Reshaping a nanobody against XisI

The target is the XisI protein from the Terrabacteria group, or possibly one domain of it. Its binding site is mostly helix and loop, with hydrophobic side chains beside a cluster of acidic ones.

Target sequence: MEQIERYRQIIRQMIETYAAIRPSRGEIEIETIFDAGNDHYELIYSGWNGPYRIHGSVLHVDIRNGKVWIQHDGTEDGIAEELVDAGIPREHIVLAFKPPAIRPHTDFAVA

Starting nanobody: DVQLQASGGGSVQAGGSLRLSCVASQNINSFLSIGWYRQVPGSQRERVALIFANTENYAGSVEGRFTISRDNAKNSIYLQMNNLKPEDSAVYYCRAMFRKRYWGQGTQVTVSS

In silico complex, binder last:
Amino acid sequence: MEQIERYRQIIRQMIETYAAIRPSRGEIEIETIFDAGNDHYELIYSGWNGPYRIHGSVLHVDIRNGKVWIQHDGTEDGIAEELVDAGIPREHIVLAFKPPAIRPHTDFAVA
Amino acid sequence: DVQLQASGGGSVQAGGSLRLSCVASQNINSFLSIGWYRQVPGSQRERVALIFANTENYAGSVEGRFTISRDNAKNSIYLQMNNLKPEDSAVYYCRAMFRKRYWGQGTQVTVSS
Repeated sequence: MEQIERYRQIIRQMIETYAAIRPSRGEIEIETIFDAGNDHYELIYSGWNGPYRIHGSVLHVDIRNGKVWIQHDGTEDGIAEELVDAGIPREHIVLAFKPPAIRPHTDFAVA
Repeated sequence: DVQLQASGGGSVQAGGSLRLSCVASQNINSFLSIGWYRQVPGSQRERVALIFANTENYAGSVEGRFTISRDNAKNSIYLQMNNLKPEDSAVYYCRAMFRKRYWGQGTQVTVSS
């Protein structure tokens, strides 16, 4: 319980940090979705860059079975190492955006 | 791009203190995390102290002896290192992260017994 709440706080703080910085281009709404009841945490961009529709997940992180699942990572260098630096053990982070066959070749959890 | 300049390293005897400084070329509030790593030759860099969002995180080996702090007006972070031990001898690096990781040049800390 204490550990999971700590993970929730870390994930929320990370997403809020990315949400506070506006994209350099376009008219973009920045939306966070924090569903602590089911442990789904999202950052979504929604808007327009000129004639082009911008709508999609920037970050999608879940907590499942006591581990942090990175479902989508739209950052250039990835957030997994930042979560490690914030105090989440590598064995409690799943790179869910990678095929399961690839995950054993990373330093992170398979599931 | 982002430049990080670390300073304040040197030689001290065990039990002594040093204060490291790191100046960033841009507003440090724009980073998800910023802090200090260290590396002994032949080993990987390891986290020493980090400000993640607004939360301080320390490696267990330095907790209670080292203190990280920031001065937003000067775009700077600091590492106050007290009660230094020979095992704290390493090259210390300033690092910042938001979307991408940026490393400063190292500054040598040598603690003699």

All structures and binding outcomes here are computed, not measured. Residues are numbered sequentially along each chain, not by an antibody scheme. Mutations are always in the binder, and each candidate is made from and compared with the parent sequence, the best design so far.

Problem. Ser30 in CDR1 grazes target Ile21, and Arg95 in CDR3 forms salt bridges with target Glu82 and Asp85. Does mutating Ser30 to Ala and Arg95 to Asp improve predicted affinity?

Solution. No, predicted affinity drops, and no reliable pose emerges. Aspartate probably repels the acids that arginine paired with, though neither mutation is tested alone.

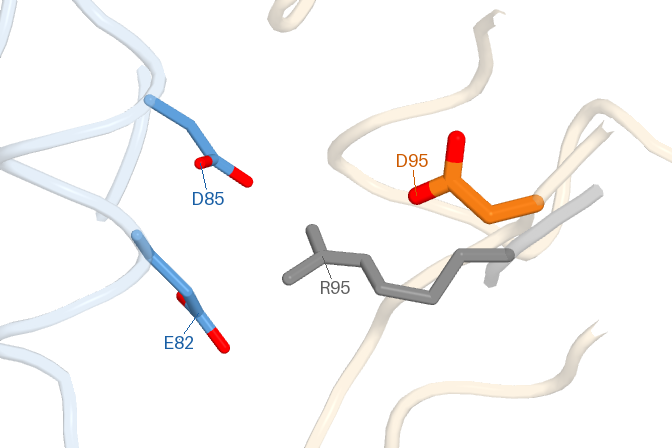
Arg95 to Asp beside target Glu82 and Asp85, with the old side chain gray, the new one orange and target residues blue. Only one of the repeated predictions is pictured each time, with dashes for its possible hydrogen bonds; the text counts only contacts that most of the models share.

Problem. Thr55 in CDR2 only brushes target Gln13. Can a candidate with Thr55 to Ile out-bind the parent sequence?

Solution. No, it is predicted to fall short. Its placement is uncertain, and the faint original contact does not explain the loss.

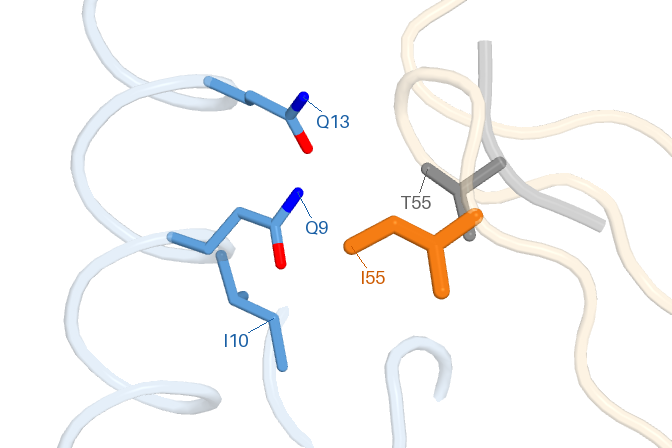
Thr55 to Ile near target Gln9, Ile10 and Gln13.

Problem. In CDR2, Phe52 rests against target Ile10, Met14, Glu82 and Ala86, while Ala53 skims target Gln13 and Thr17. Is it true, as a colleague thinks, that Phe52 to Leu with Ala53 to Gly weakens binding?

Solution. No, modelled binding is stronger, and this candidate becomes the parent sequence. Leu52 meets target Gln13, Met14, Glu82 and Ala86, while Gly53 keeps the light contacts. Binder Tyr37 and Arg47 gain contacts with target Asp85, and binder Leu50 with target Ala86, although binder Leu32 and Arg99 lose some. Smaller residues may let CDR2 settle against the helices, but the credit belongs to the pair.

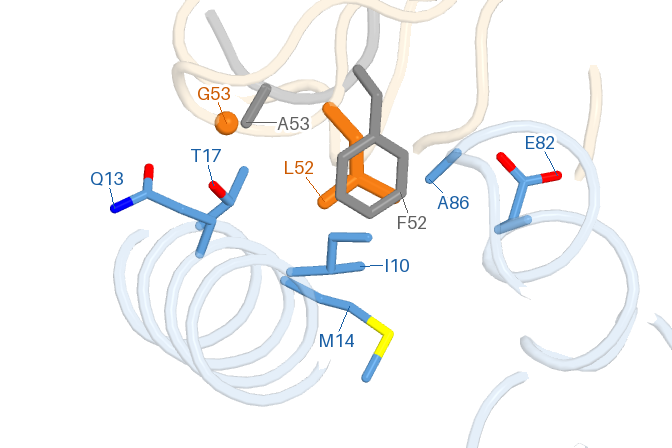
Phe52 to Leu and Ala53 to Gly among target Ile10, Gln13, Met14, Thr17, Glu82 and Ala86.

Problem. Lys100 in CDR3 lies against target Glu76 and Asp77. Would the nanobody bind better or worse after mutating Lys100 to Arg?

Solution. Worse, by prediction, with no dependable pose. The charge is unchanged, so arginine's broader tip may fit this acidic loop less well.

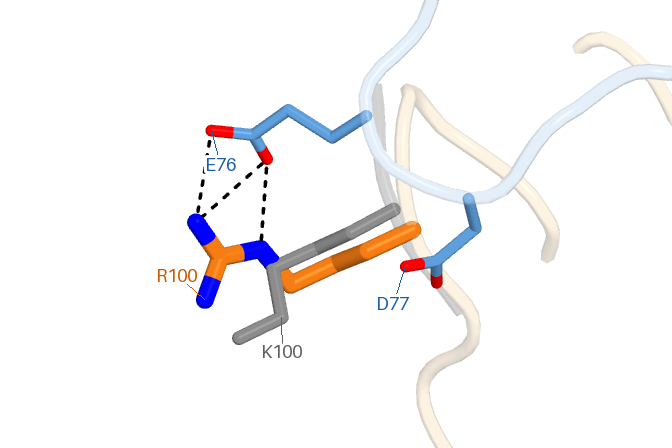
Lys100 to Arg beside target Glu76 and Asp77.

Problem. Arg101 in CDR3 hydrogen-bonds to the backbone of target Asp77 and Gly78 and forms a salt bridge with target Glu82. Could you tell me whether Arg101 to Leu improves affinity?

Solution. No, predicted affinity drops sharply. The pose is unresolved, but leucine's side chain offers neither charge nor hydrogen bonds, which probably accounts for the loss.

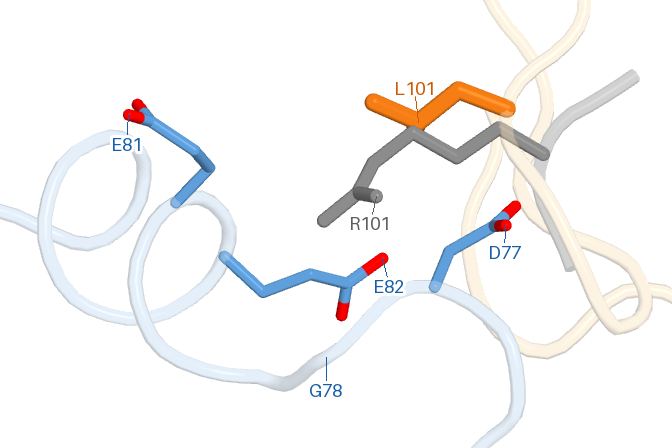
Arg101 to Leu near target Asp77, Gly78, Glu81 and Glu82.

Problem. Leu52 sits against target Gln13, Met14, Glu82 and Ala86. Can the Leu52 to Ile candidate out-bind the parent sequence?

Solution. No, it is expected to fall far short, and it cannot be placed reliably. Isoleucine is equally large but branches nearer the backbone, suggesting that shape matters here.

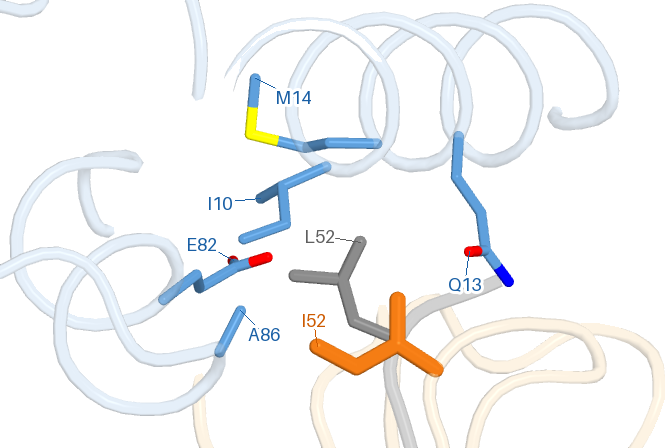
Leu52 to Ile among target Ile10, Gln13, Met14, Glu82 and Ala86.

Problem. Phe31 in CDR1 grazes target Thr17, and Gly53 grazes target Gln13 and Thr17. My colleague expects poorer binding from Phe31 to Tyr with Gly53 to Asn. Do you agree?

Solution. Yes, predicted binding is far poorer, without a trustworthy pose. Asparagine may crowd the helix, though the tyrosine could also be responsible.

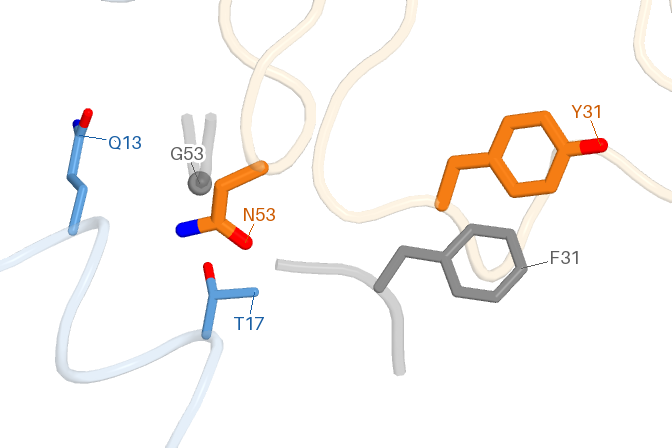
Phe31 to Tyr and Gly53 to Asn near target Gln13 and Thr17.

Problem. Arg101 links the backbone of target Asp77 and Gly78 with target Glu82. Would binding be better or worse after Arg101 to Lys?

Solution. Much worse, as computed, and no clear pose appears. Positive charge alone seems insufficient: arginine's flat guanidinium group can donate hydrogen bonds across a wider span than lysine's amine.

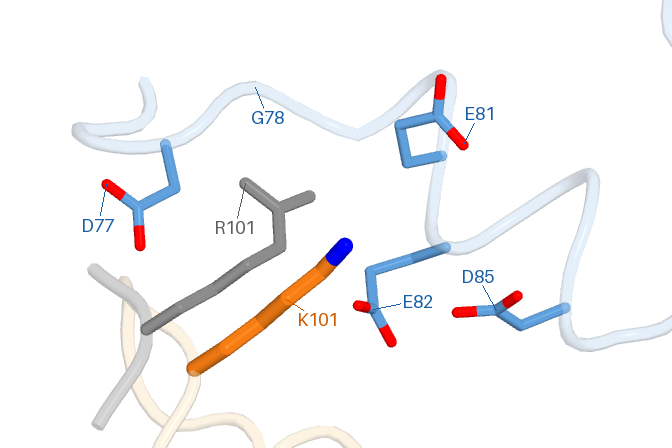
Arg101 to Lys near target Asp77, Gly78, Glu81, Glu82 and Asp85.

Problem. In the current parent sequence, Thr55 leans on target Gln9. Does Thr55 to Ile improve affinity in this setting?

Solution. Yes, predicted affinity improves greatly, making this the new parent sequence. Ile55 lies across target Gln9, Ile10 and Gln13, probably burying more nonpolar surface. Binder Asn57 shifts its hydrogen bond from the backbone of target Ala86 to that of Asp85, and binder Arg99 regains a backbone bond with target Asp77. The same mutation hurt earlier, so the changes at 52 and 53 likely reposition the loop to accommodate it.

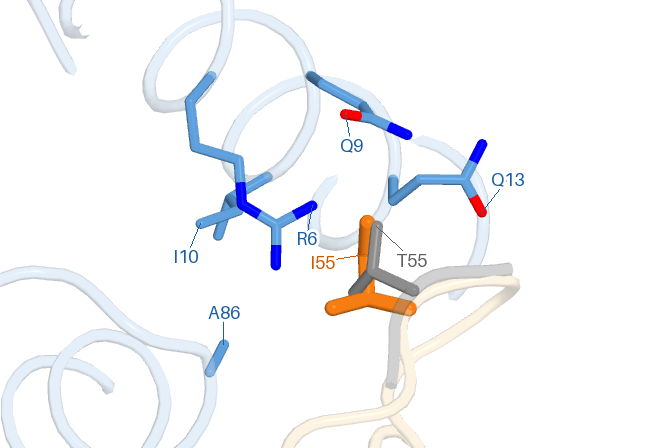
Thr55 to Ile among target Arg6, Gln9, Ile10, Gln13 and Ala86.

Problem. Leu32 in CDR1 nestles against target Met14, Thr17 and Tyr18, and Leu52 now against target Gln13 and Met14. Can Leu32 to Ile with Leu52 to Phe out-bind the parent sequence?

Solution. No, it falls far short in prediction and lacks a settled pose. Either change of shape could disturb the packing around target Met14.

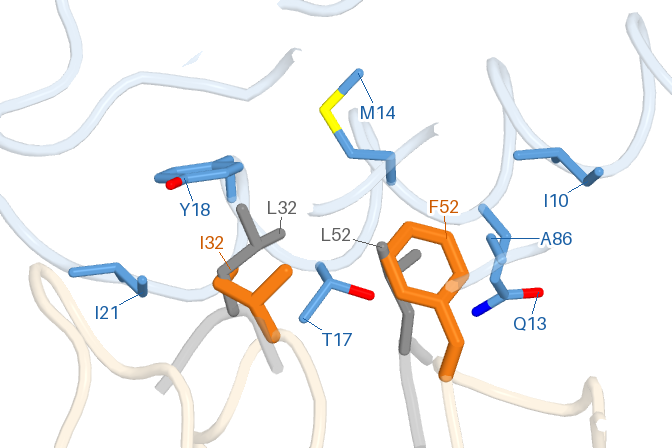
Leu32 to Ile and Leu52 to Phe near target Gln13, Met14, Thr17 and Tyr18.

Problem. Gly53 lightly touches target Gln13 and Thr17. Is it true that Gly53 to Pro weakens binding?

Solution. Yes, modelled binding is far weaker, with no convincing pose. Proline's ring may forbid a backbone shape that glycine allows.

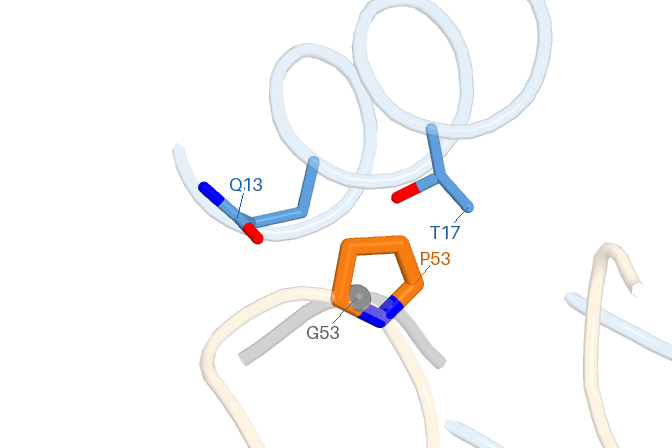
Gly53 to Pro, laid onto the parent sequence's pose, near target Gln13 and Thr17.

Problem. Arg95 pairs with target Glu82 and Asp85. Arg99, also in CDR3, rests on and hydrogen-bonds to target Tyr18, while its backbone bonds to that of target Glu76 and Asp77. Would binding be better or worse after Arg95 to Tyr and Arg99 to Asn?

Solution. Far worse, the prediction says. Tyr95 touches and hydrogen-bonds to target Glu82, but the salt bridges vanish. Asn99 keeps the backbone pairing and lies against target Thr75 and Glu76 instead of Tyr18. Lost charge is a plausible cause, though the mutations cannot be separated.

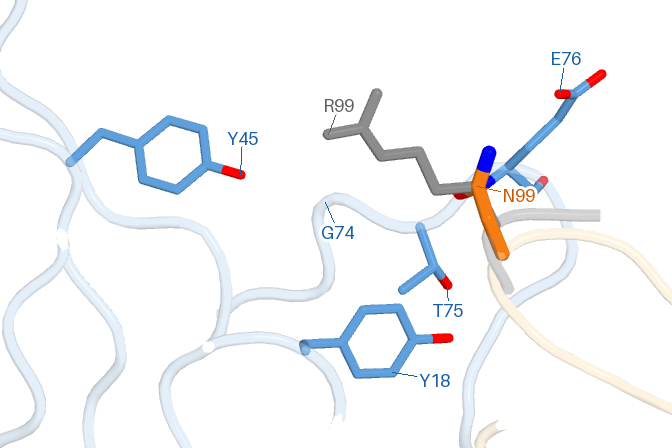
Arg99 to Asn among target Tyr18, Tyr45, Gly74, Thr75 and Glu76.

Problem. Ser33 in CDR1 hydrogen-bonds to target Glu82, and Leu52 contacts target Gln13 and Met14. Does Ser33 to Asn with Leu52 to Gln improve affinity?

Solution. No, computed affinity drops steeply, leaving the pose uncertain. Asparagine may be too large for serine's place, or polar glutamine may suit the methionine poorly.

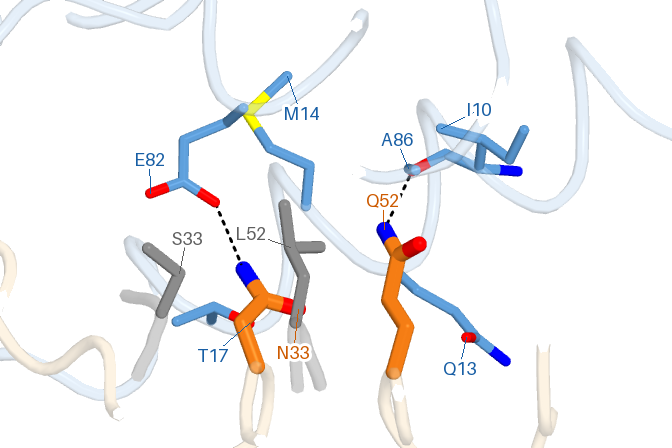
Ser33 to Asn and Leu52 to Gln near target Gln13, Met14 and Glu82.

Problem. Ser33 and Arg101 both engage target Glu82, and the arginine also holds target Asp77 and Gly78. Can Ser33 to Tyr with Arg101 to Asn out-bind the parent sequence?

Solution. No, it is predicted to fall far short, with no reliable placement. Losing arginine could suffice, judging by its other replacements, so tyrosine's effect is unknown.

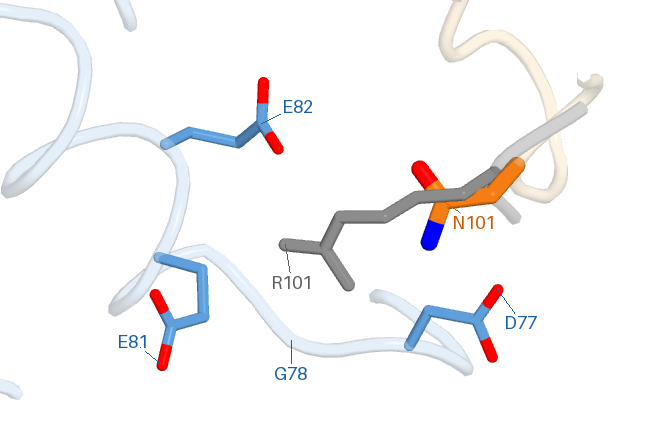
Arg101 to Asn, laid onto the parent sequence's pose, near target Asp77, Gly78, Glu81 and Glu82.

Problem. Leu50 in CDR2 covers target Asp85 and Ala86. My colleague thinks Leu50 to Gln weakens binding. Is that so?

Solution. Yes, predicted binding is much weaker. Gln50 hydrogen-bonds to target Glu82 and still touches Asp85, but leaves Ala86. Binder Arg99 also loses its packing with target Tyr18 and its backbone bond to target Asp77. The new hydrogen bonds may not repay the cost of stripping water from glutamine.

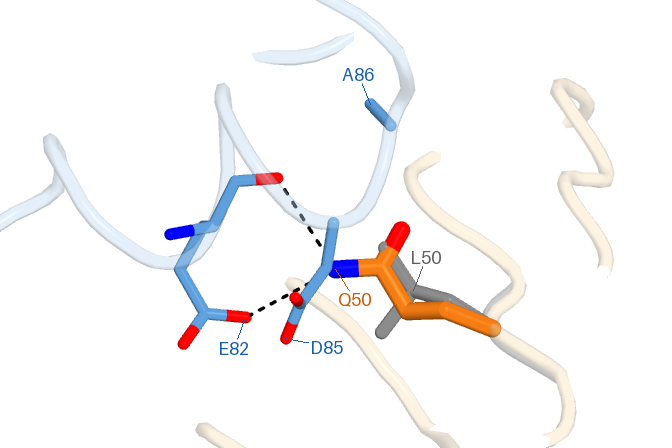
Leu50 to Gln beside target Glu82, Asp85 and Ala86.

Problem. Leu52 presses on target Gln13 and Met14. Would the nanobody bind better or worse after Leu52 to Tyr?

Solution. Much worse, as modelled, and the pose is undetermined. The ring is probably too bulky for the space against the helices.

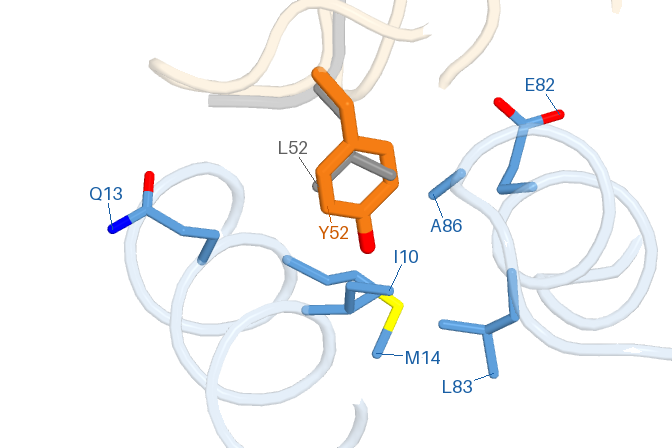
Leu52 to Tyr among target Ile10, Gln13, Met14, Glu82, Leu83 and Ala86.

Problem. Asn54 in CDR2 rests on target Gln13 and bonds to it through its own backbone. Could you tell me whether Asn54 to Ser improves affinity?

Solution. No, predicted affinity is about steady, and the parent sequence stays. Ser54 keeps the backbone bond and trades packing for a side-chain hydrogen bond to target Gln13, apparently an even exchange.

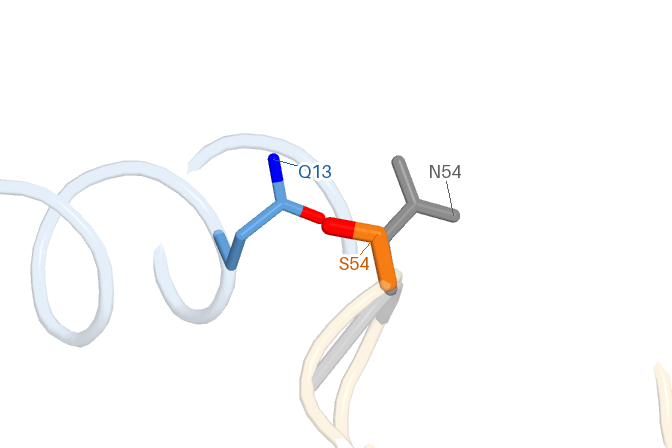
Asn54 to Ser beside target Gln13.

Problem. Leu52 contacts target Gln13 and Met14, while Asn57 in CDR2 touches target Ala86 and hydrogen-bonds to the backbone of target Asp85. Can Leu52 to Ile with Asn57 to Ala out-bind the parent sequence?

Solution. No, it is expected to fall far short. Ile52 keeps leucine's partners, and Ala57 still touches target Ala86 but loses the hydrogen bond. Binder Leu32 leaves target Thr17, and binder Arg99 loses its backbone bond to target Asp77. Isoleucine alone hurt an earlier parent sequence, so alanine need not be the cause.

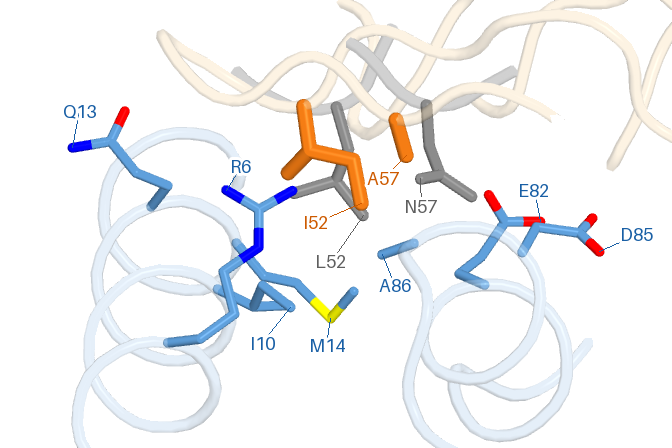
Leu52 to Ile and Asn57 to Ala near target Gln13, Met14, Asp85 and Ala86.

The best design overall carries Phe52 to Leu, Ala53 to Gly and Thr55 to Ile. It is predicted to bind far better than the starting nanobody, with a confidently modelled interface.

Final sequence: DVQLQASGGGSVQAGGSLRLSCVASQNINSFLSIGWYRQVPGSQRERVALILGNIENYAGSVEGRFTISRDNAKNSIYLQMNNLKPEDSAVYYCRAMFRKRYWGQGTQVTVSS

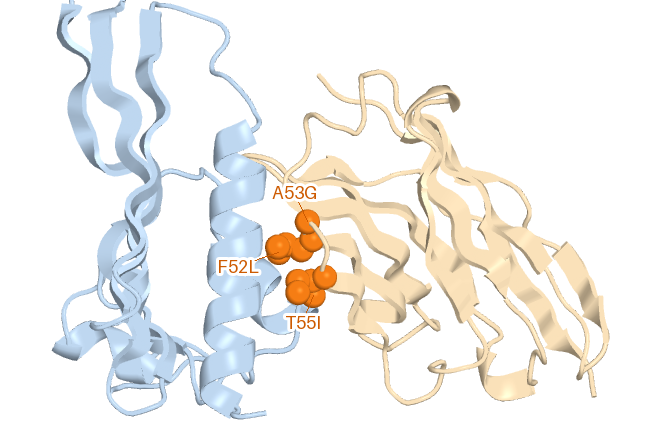
The final complex, with the target pale blue, the binder pale orange and side chains that differ from the start as orange spheres.

Against the target's acidic Glu76, Asp77, Glu82 and Asp85, the predictions favor a positively charged CDR3. Arginine at binder position 101 has the clearest support, lysine is preferred to arginine at 100, and paired mutations suggest keeping Arg95 and Arg99. Binder Ser33, Tyr37, Arg47 and Asn57 add hydrogen bonds around target Glu82 and Asp85, though their individual worth is untested.

Against the helices, the predictions favor closely fitted aliphatic side chains on the binder: leucine at 50 and 52, probably also at 32, and isoleucine at 55 once Leu52 and Gly53 are present. Position 54 accepts asparagine or serine. They disfavor removing CDR3's positive charges, polar glutamine at 50, isoleucine or tyrosine at 52, and proline at 53. Even conservative swaps can be costly here, and a mutation's predicted effect can reverse when its neighbors change.